# Mutating a minibinder against a MucBP domain

The target was a MucBP domain-containing protein from Lactobacillales: VGLPYESEPKEIPGWYVPETPSNAHGIFSEDPQEVLYVYDRSDAAPVTVKYEDTKGNQLSEPTILSGKVGLPYESEPKEIPGWYVPKTPSNARGIFGKEAQEVVYVYDRSDAAPVTVKYEDTKGNQLSEPTIL

The starting design was an 85-residue minibinder: QPPEQSYVDLGERIREAYERNPPQSDEEAYRIANEVAREYFAAMGYPSDITVQFSDEAIEDMAAVMPPEEGELFRRAQRRFRRRQ

Structure prediction before any mutation:
């Protein structure tokens, strides 16, 4: 009783204390006292989504995904004419964290980009089999 | 390592941009916010020609530092346009 007490928040990865309790420091008493630390999620490092060919050349502008630590992210490939993604990256979806993350969609060229000639009526009904050139 | 991002800081920058040039449409509000975000991440060392997609939680943190009308405009603009890129 009458002696000072001090407290401090625990380090909890991915969380922070926006406002220190007003009674974080104080004086011991005969009455019970409670110090409450309220945490919120930290702002996450971005996930950079890149779109490259098999040689590492950029095919399209990167996308930055921004979120909160511990919550999920999802990326998607871009549709790039004449190119396709043979294999979806294993980290195409994941969890935002404190460290920057990178998702790379690697594109390969379509062997022969097909030209499809369609024969339809004015309502879009097929009248003949398409021709692939 | 790039400096750590702060949605409070980014939200304040977007608020200031809206105040300098009040948006006349949801599309303009999105474009202004996206330009601010692009500059913000470029200053942190990310590529300068990027698209930024904010999570709902990040949007709420940023909107919270804006006056109520501006915050609602920011949320609505993000909801309408972030997927169209």
């Amino acid at each position: 009783v009458g002696l000072p007490y001090e407290s401090e928040p625990k380090e909890i990865p991915g969380w922070y204390v926006p406002e220190t309790p007003s009674n974080a420091h104080g004086i011991f008493s005969e009455d019970p006292q409670e110090v409450l630390y309220v945490y919120d999620r930290s702002d996450a490092a971005p996930v950079t989504v890149k779109y490259e060919d098999t040689k590492g050349n950029q095919l399209s502008e990167p996308t930055i995904l921004s979120g909160k630590v511990g919550l999920p992210y999802e990326s998607e490939p871009k549709e790039i004419p004449g190119w396709y993604v043979p294999k979806t990256p294993s980290n195409a979806r994941g969890i935002f964290g404190k460290e920057a993350q990178e998702v790379v969609y690697v594109y390969d060229r379509s062997d022969a980009a097909p030209v499809t000639v369609k024969y339809e009526d004015t309502k879009g009904n097929q009248l003949s089999e398409p021709t692939i050139l | 390592q790039p400096p750590e991002q702060s949605y409070v800081d980014l939200g304040e920058r977007i608020r200031e941009a809206y105040e300098r040039n009040p948006p006349q449409s949801d599309e303009e509000a999105y474009r202004i916010a996206n330009e601010v975000a692009r500059e913000y991440f470029a200053a942190m060392g990310y590529p300068s020609d990027i698209t930024v997609q904010f999570s709902d939680e990040a949007i709420e943190d940023m909107a919270a530092v804006m006056p109520p009308e501006e915050g609602e405009l920011f949320r609505r603009a993000q909801r309408r346009f972030r997927r169209r890129q």

In the starting model, binder residues 51 to 55 ran alongside target residues 62 to 66, pairing backbone to backbone as in a β-sheet. Binder helices and loops flanked this strand, reaching the target's loop from Asp43 to Pro46 and its Lys68 and Leu71.

All structures, and all verdicts on binding, came from computation rather than experiment. Each step mutated the best design so far, the incumbent, and was compared with it.

## Step 1: Gln53 to Glu and Asp61 to Ala

Gln53, on the binder's strand, rested against target Thr63 and Leu65. Asp61, in the third helix, formed a salt bridge with target Lys68 but lay near the like-charged Asp43.

The double mutant was predicted to bind far more weakly and was dropped. It yielded no reliable model of the complex. Either the added charge or the lost salt bridge could have been responsible.

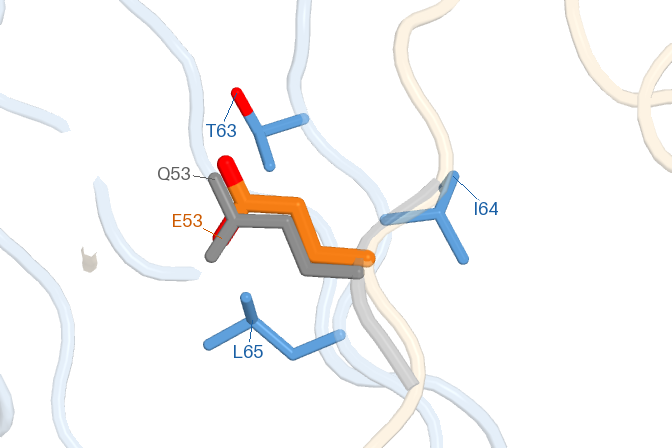
Gln53 to Glu beside target Thr63, Ile64 and Leu65, with the old side chain gray, the new one orange and the target's residues blue. Only one of the repeated predictions is pictured each time, with dashes for its possible hydrogen bonds; some don't hold up in repeat predictions, and the text doesn't count them.

## Step 2: Ile50 to Thr

Ile50, in the loop leading into the binder's strand, touched target Ile64.

Threonine was predicted to boost binding greatly, and this design became the incumbent. Thr50 touched both Pro62 and Ile64 of the target. Binder Tyr46 shifted from target Ile64 to Ala100, binder Pro47 met target Thr48, and binder Ser55 lost one hydrogen bond. The smaller, still β-branched residue may have let the loop settle more snugly.

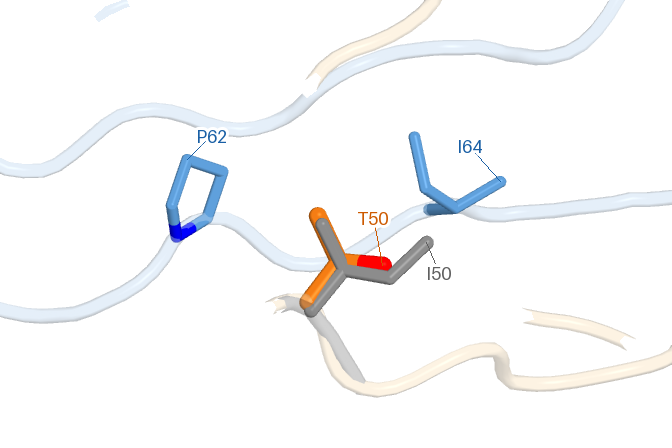
Ile50 to Thr, with target Pro62 and Ile64.

## Step 3: Phe41 to Gly

Phe41, in the binder's second helix, lay against target Pro46 and Ile64.

The variant was predicted to bind much more weakly, and no dependable pose emerged. Glycine probably left this hydrophobic patch uncovered and may also have loosened the helix.

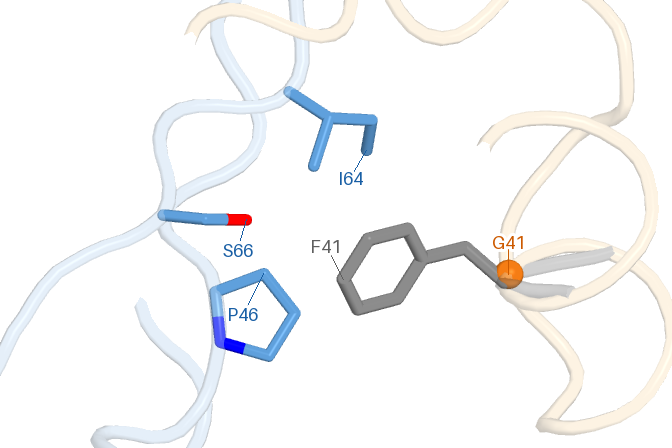
Phe41 to Gly, laid onto the incumbent's pose, near target Pro46, Ile64 and Ser66.

## Step 4: Gln53 to Lys

Besides touching target Thr63 and Leu65, Gln53 made backbone hydrogen bonds with Ile64 and Ser66.

Lysine was predicted to impair binding and was not kept. It retained all these contacts, so they did not explain the decline.

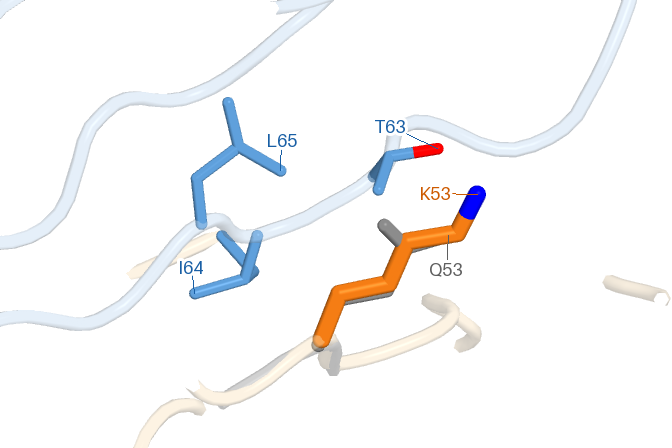
Gln53 to Lys, with target Thr63, Ile64 and Leu65.

## Step 5: Tyr46 to Met

The binder's loop residue Tyr46 leaned on target Pro46 and Ala100.

Methionine was predicted to diminish binding sharply, leaving the binder's placement uncertain. A flexible chain was probably a poor substitute for a flat ring, which stacks well on proline.

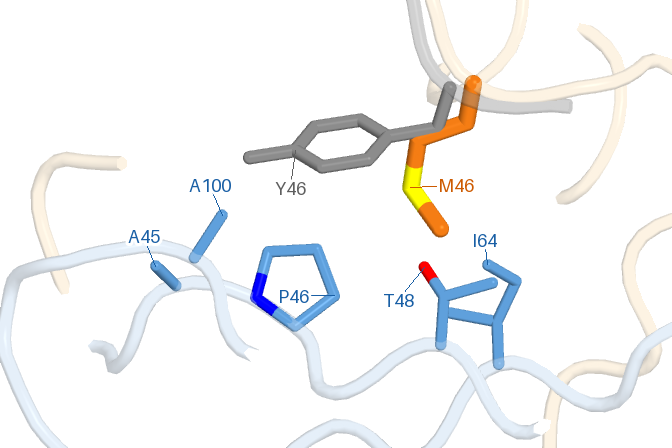
Tyr46 to Met, laid onto the incumbent's pose, near target Ala45, Pro46, Thr48, Ile64 and Ala100.

## Step 6: Phe41 to His

The ring of Phe41 spanned target Pro46 and Ile64.

With histidine, the design was predicted to bind more weakly and was set aside. His41 reached only Ile64. Binder Gln5 and Tyr46 also lost contacts, although Ser55 regained its hydrogen bond. The smaller, more polar ring seemed to cover the patch less well.

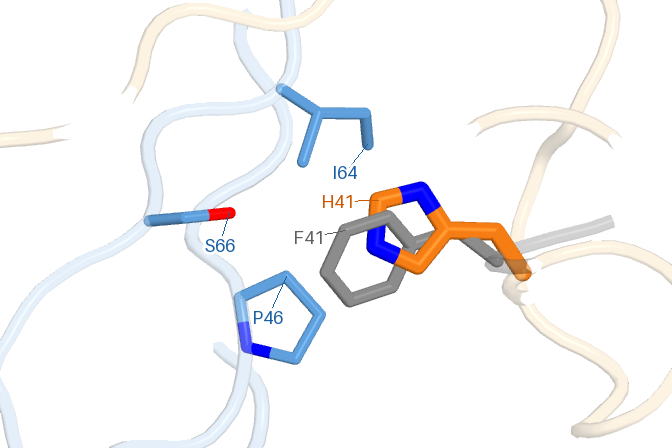
Phe41 to His, with target Pro46, Ile64 and Ser66.

## Step 7: Phe41 to Thr

Threonine next replaced the same ring over target Pro46 and Ile64.

This was predicted to impair binding severely, and the complex could not be modelled with confidence. Threonine was probably too short to bridge the two residues, and β-branched side chains suit helices poorly.

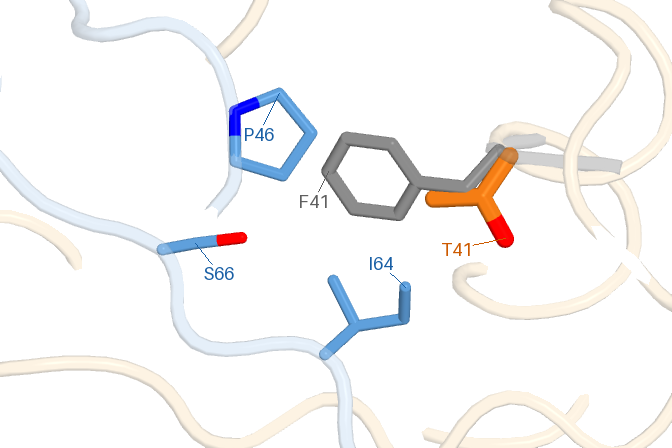
Phe41 to Thr, laid onto the incumbent's pose, near target Pro46, Ile64 and Ser66.

## Step 8: Gln53 to Met and Asp61 to Gly

Gln53 lay across target Thr63 and Leu65, while Asp61 paired with target Lys68, close to the acidic Asp40 and Asp43.

The variant was predicted to bind far more weakly and had no trustworthy pose. As in step 1, removing Asp61 accompanied a large loss. That hinted at a useful salt bridge, but position 53 changed both times, so the cause stayed open.

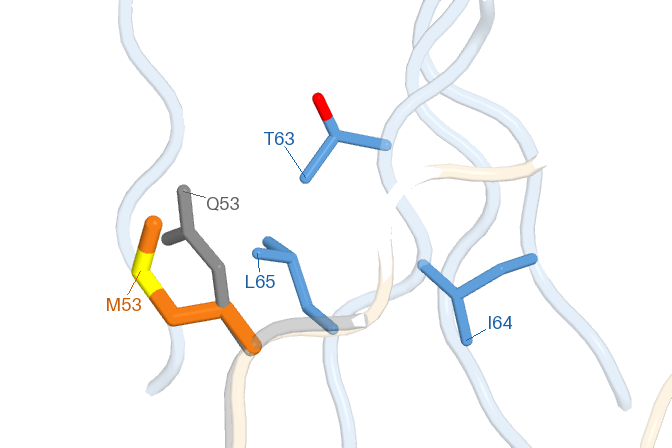
Gln53 to Met, laid onto the incumbent's pose, near target Thr63, Ile64 and Leu65.

## Step 9: Glu57 to Leu

Glu57, in the binder's third helix, touched target Lys68 and Leu71.

Leucine was predicted to diminish binding greatly, and its docking was uncertain. Although it might have suited Leu71, it removed a negative charge that perhaps complemented Lys68.

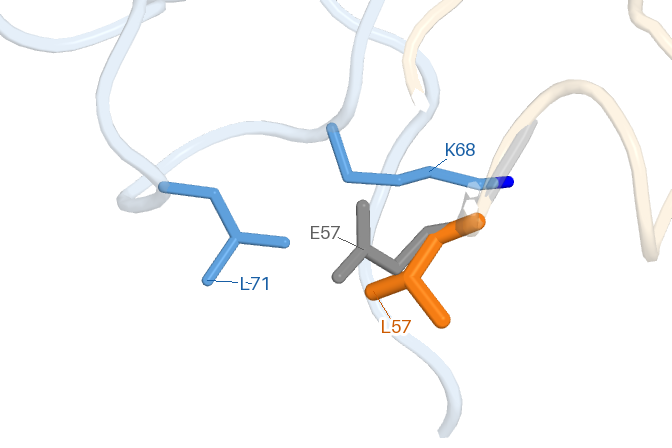
Glu57 to Leu, with target Lys68 and Leu71.

## Step 10: Val52 to Met

Val52, in the middle of the binder's strand, sat against target Ile64.

The mutant was predicted to bind much more weakly, with no convincing arrangement of the two chains. Compact, β-branched valine favors strands, and the longer methionine may have crowded the pairing.

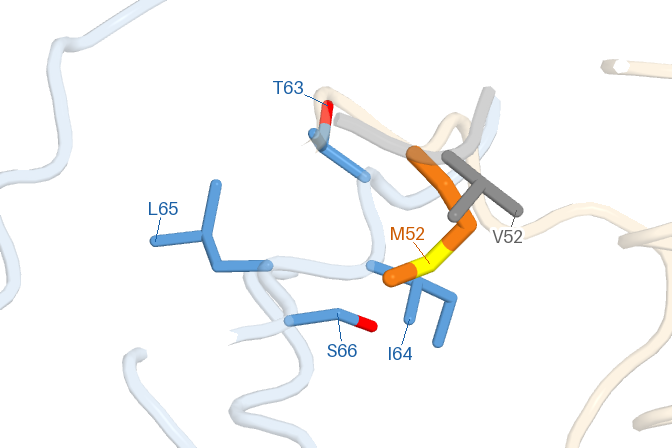
Val52 to Met, laid onto the incumbent's pose, near target Thr63, Ile64, Leu65 and Ser66.

## Step 11: Gln5 to Val

Near the binder's N-terminus, Gln5 touched target Ala44 and hydrogen-bonded to the backbone of Asp43 and Ala44.

Valine was predicted to improve binding and joined Thr50 in the incumbent. Val5 only grazed target residues 43 to 46, so the contacts did not account for the gain. Glutamine's hydrogen bonds were apparently dispensable.

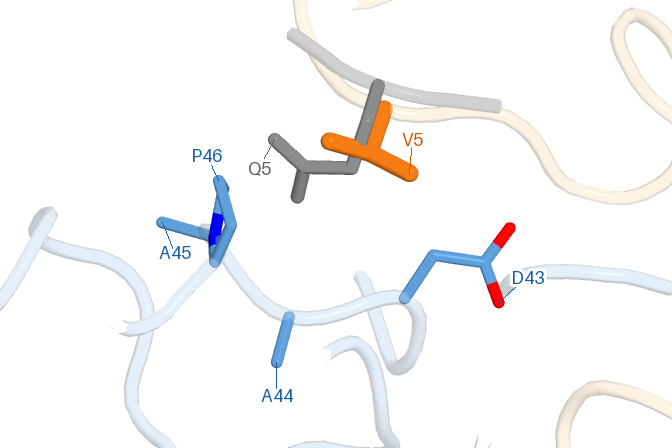
Gln5 to Val, with target Asp43, Ala44, Ala45 and Pro46.

## Step 12: Tyr46 to Asn and Glu57 to Asn

In the new incumbent, Tyr46 contacted target Pro46 and Ala100, and Glu57 contacted target Leu71.

Together the mutations were predicted to impair binding greatly, and both were discarded. Asn57 still touched Leu71, while Asn46 met target Ile64 instead of the ring's partners. Losing the ring or the charge could have done the damage, in keeping with steps 5 and 9.

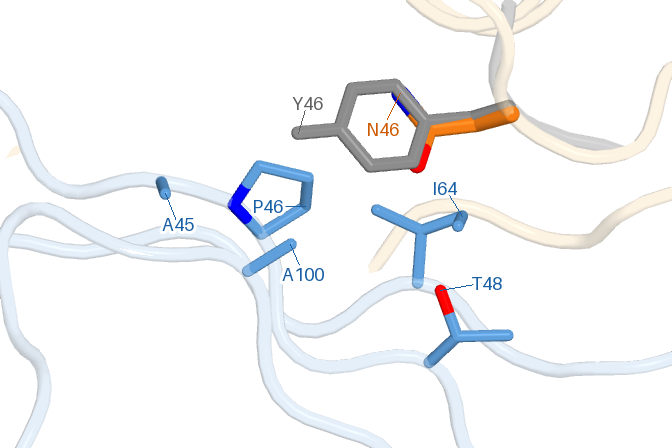
Tyr46 to Asn, with target Ala45, Pro46, Thr48, Ile64 and Ala100.

## Step 13: Asp49 to Asn

The binder's loop residue Asp49 only brushed target Glu61 and Pro62.

Asparagine was predicted to leave binding about the same, so the incumbent stood. Asn49 stayed just as peripheral, which probably made the charge unimportant.

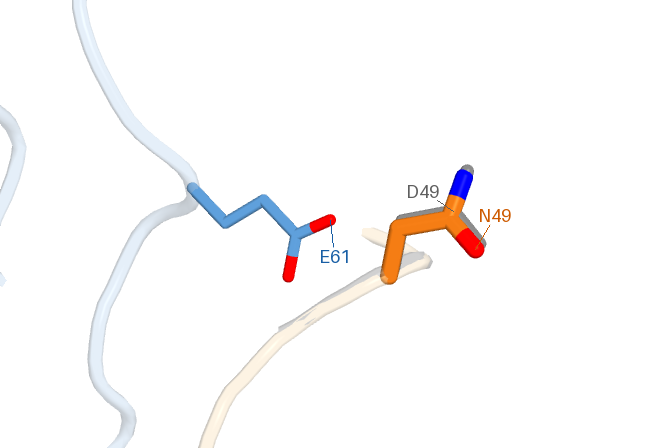
Asp49 to Asn, with target Glu61.

## Step 14: Tyr7 to Leu and Asn34 to Gln

Tyr7, in the binder's first helix, touched target Asp43, Ser66, Gly67 and Lys68, and hydrogen-bonded to Asp43 and Gly67. Asn34, in the second helix, had no consistent target contact.

This design was predicted to bind more tightly, and both mutations were carried forward. Leu7 kept only the packing and backbone hydrogen bond with Asp43, while Gln34 made no lasting contact. Binder Glu4 regained a salt bridge to target Lys98 seen in the starting model. Both new residues favor helices and may have steadied the fold, but neither was tested alone.

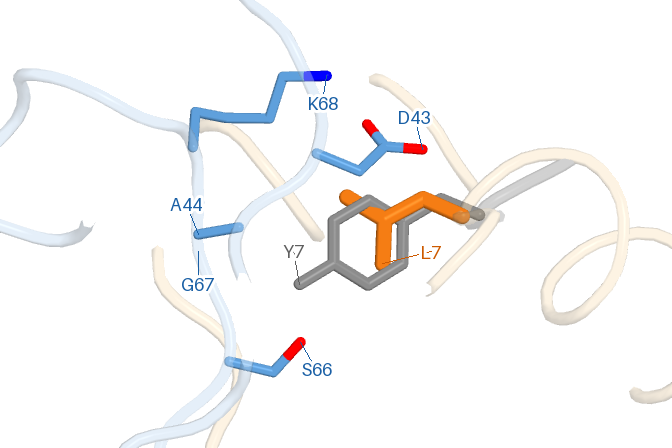
Tyr7 to Leu, with target Asp43, Ala44, Ser66, Gly67 and Lys68.

## Step 15: Val52 to Glu

Val52 still packed against target Ile64.

Glutamate was predicted to diminish binding drastically and gave no credible pose. Like methionine, it was longer and unbranched at the β-carbon, and it also put a charge against a hydrophobic residue, probably at further cost.

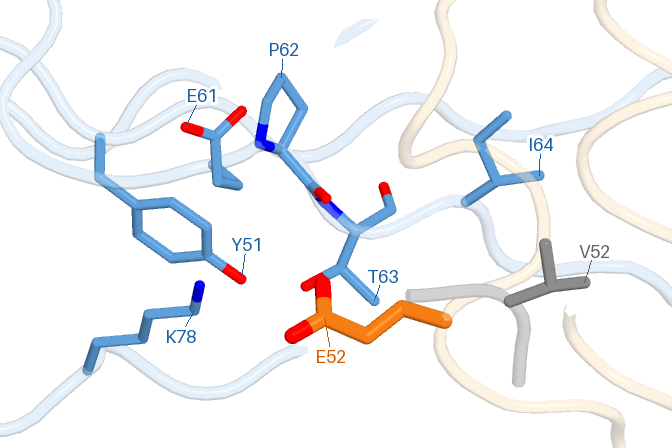
Val52 to Glu, laid onto the incumbent's pose, near target Tyr51, Glu61, Pro62, Thr63, Ile64 and Lys78.

## Step 16: Gln53 to Arg

Gln53 still touched target Thr63 and Leu65 from the paired strand.

Arginine was predicted to leave binding roughly unchanged and was not adopted. Arg53 kept the backbone pairing and Leu65, lost Thr63 and formed a salt bridge with target Glu76, while binder Glu4 lost its bridge to Lys98. These changes may have cancelled out. Reaching Glu76, which lysine had not done, might explain why arginine was better tolerated.

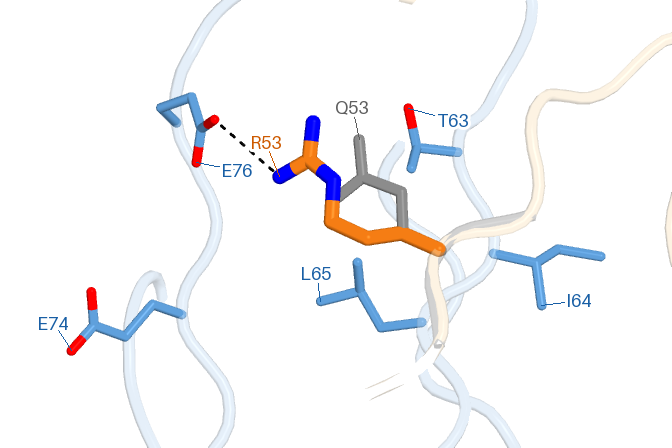
Gln53 to Arg, with target Thr63, Ile64, Leu65, Glu74 and Glu76.

## Step 17: Asp49 to Asn, with Leu7 and Gln34 present

In this incumbent, Asp49 lay close to the like-charged Glu61 of the target.

Asparagine was again predicted to preserve binding, and aspartate stayed. Asn49 made only glancing contact with target Glu61 and Pro62, suggesting that any repulsion had been mild.

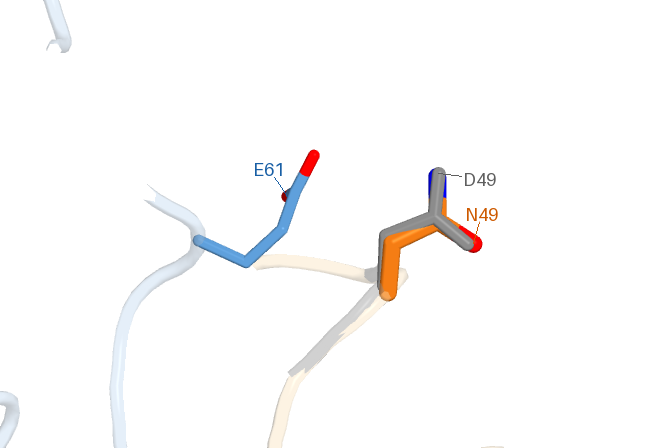
Asp49 to Asn, with target Glu61.

## Step 18: Val5 to Gly and Phe41 to Trp

Val5 skimmed target residues 43 to 46, and Phe41 covered target Pro46 and Ile64.

The pair was predicted to bind more weakly and was rejected. Trp41 kept both partners, and Gly5 made a backbone hydrogen bond to target Asp43. Binder Pro2 gained contact with target Ala45 and Pro46, and binder Glu4 with target Tyr16. These additions did not explain the loss, which could have reflected either glycine's flexibility or tryptophan's bulk.

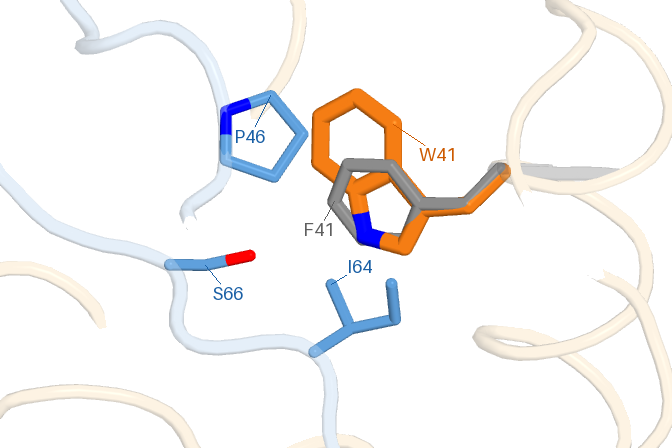
Phe41 to Trp, with target Pro46, Ile64 and Ser66.

## The final design

The best design came from step 14 and carried Gln5 to Val, Tyr7 to Leu, Asn34 to Gln and Ile50 to Thr: QPPEVSLVDLGERIREAYERNPPQSDEEAYRIAQEVAREYFAAMGYPSDTTVQFSDEAIEDMAAVMPPEEGELFRRAQRRFRRRQ

It was predicted to bind far more tightly than the starting design. Its confidently modelled interface retained the strand pairing and included salt bridges from binder Glu4, Asp61 and Arg83 to target Lys98, Lys68 and Glu76, respectively.

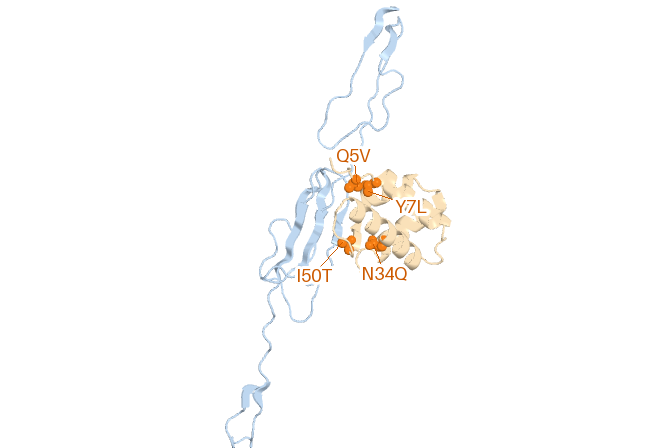
The final complex, with the target pale blue, the binder pale orange and side chains that differ from the start as orange spheres.

## What this target wants from a binder

The predictions favored a strand paired with target residues 62 to 66, with hydrophobic cover over target Pro46 and Ile64. On the binder, that meant compact valine at 52, phenylalanine at 41 and tyrosine at 46, with threonine preferred to isoleucine at 50. Position 53 accepted glutamine or arginine. Glu57 and Asp61, near target Lys68, appeared worth keeping, although Asp61 was never changed alone.

At the edges, the predictions favored valine at 5 and the combination of Leu7 and Gln34, while position 49 took aspartate or asparagine equally well. They argued against small or polar residues at 41, losing the ring at 46, long or charged side chains at 52, lysine at 53 and leucine at 57. Extra contacts alone were no guarantee of tighter predicted binding.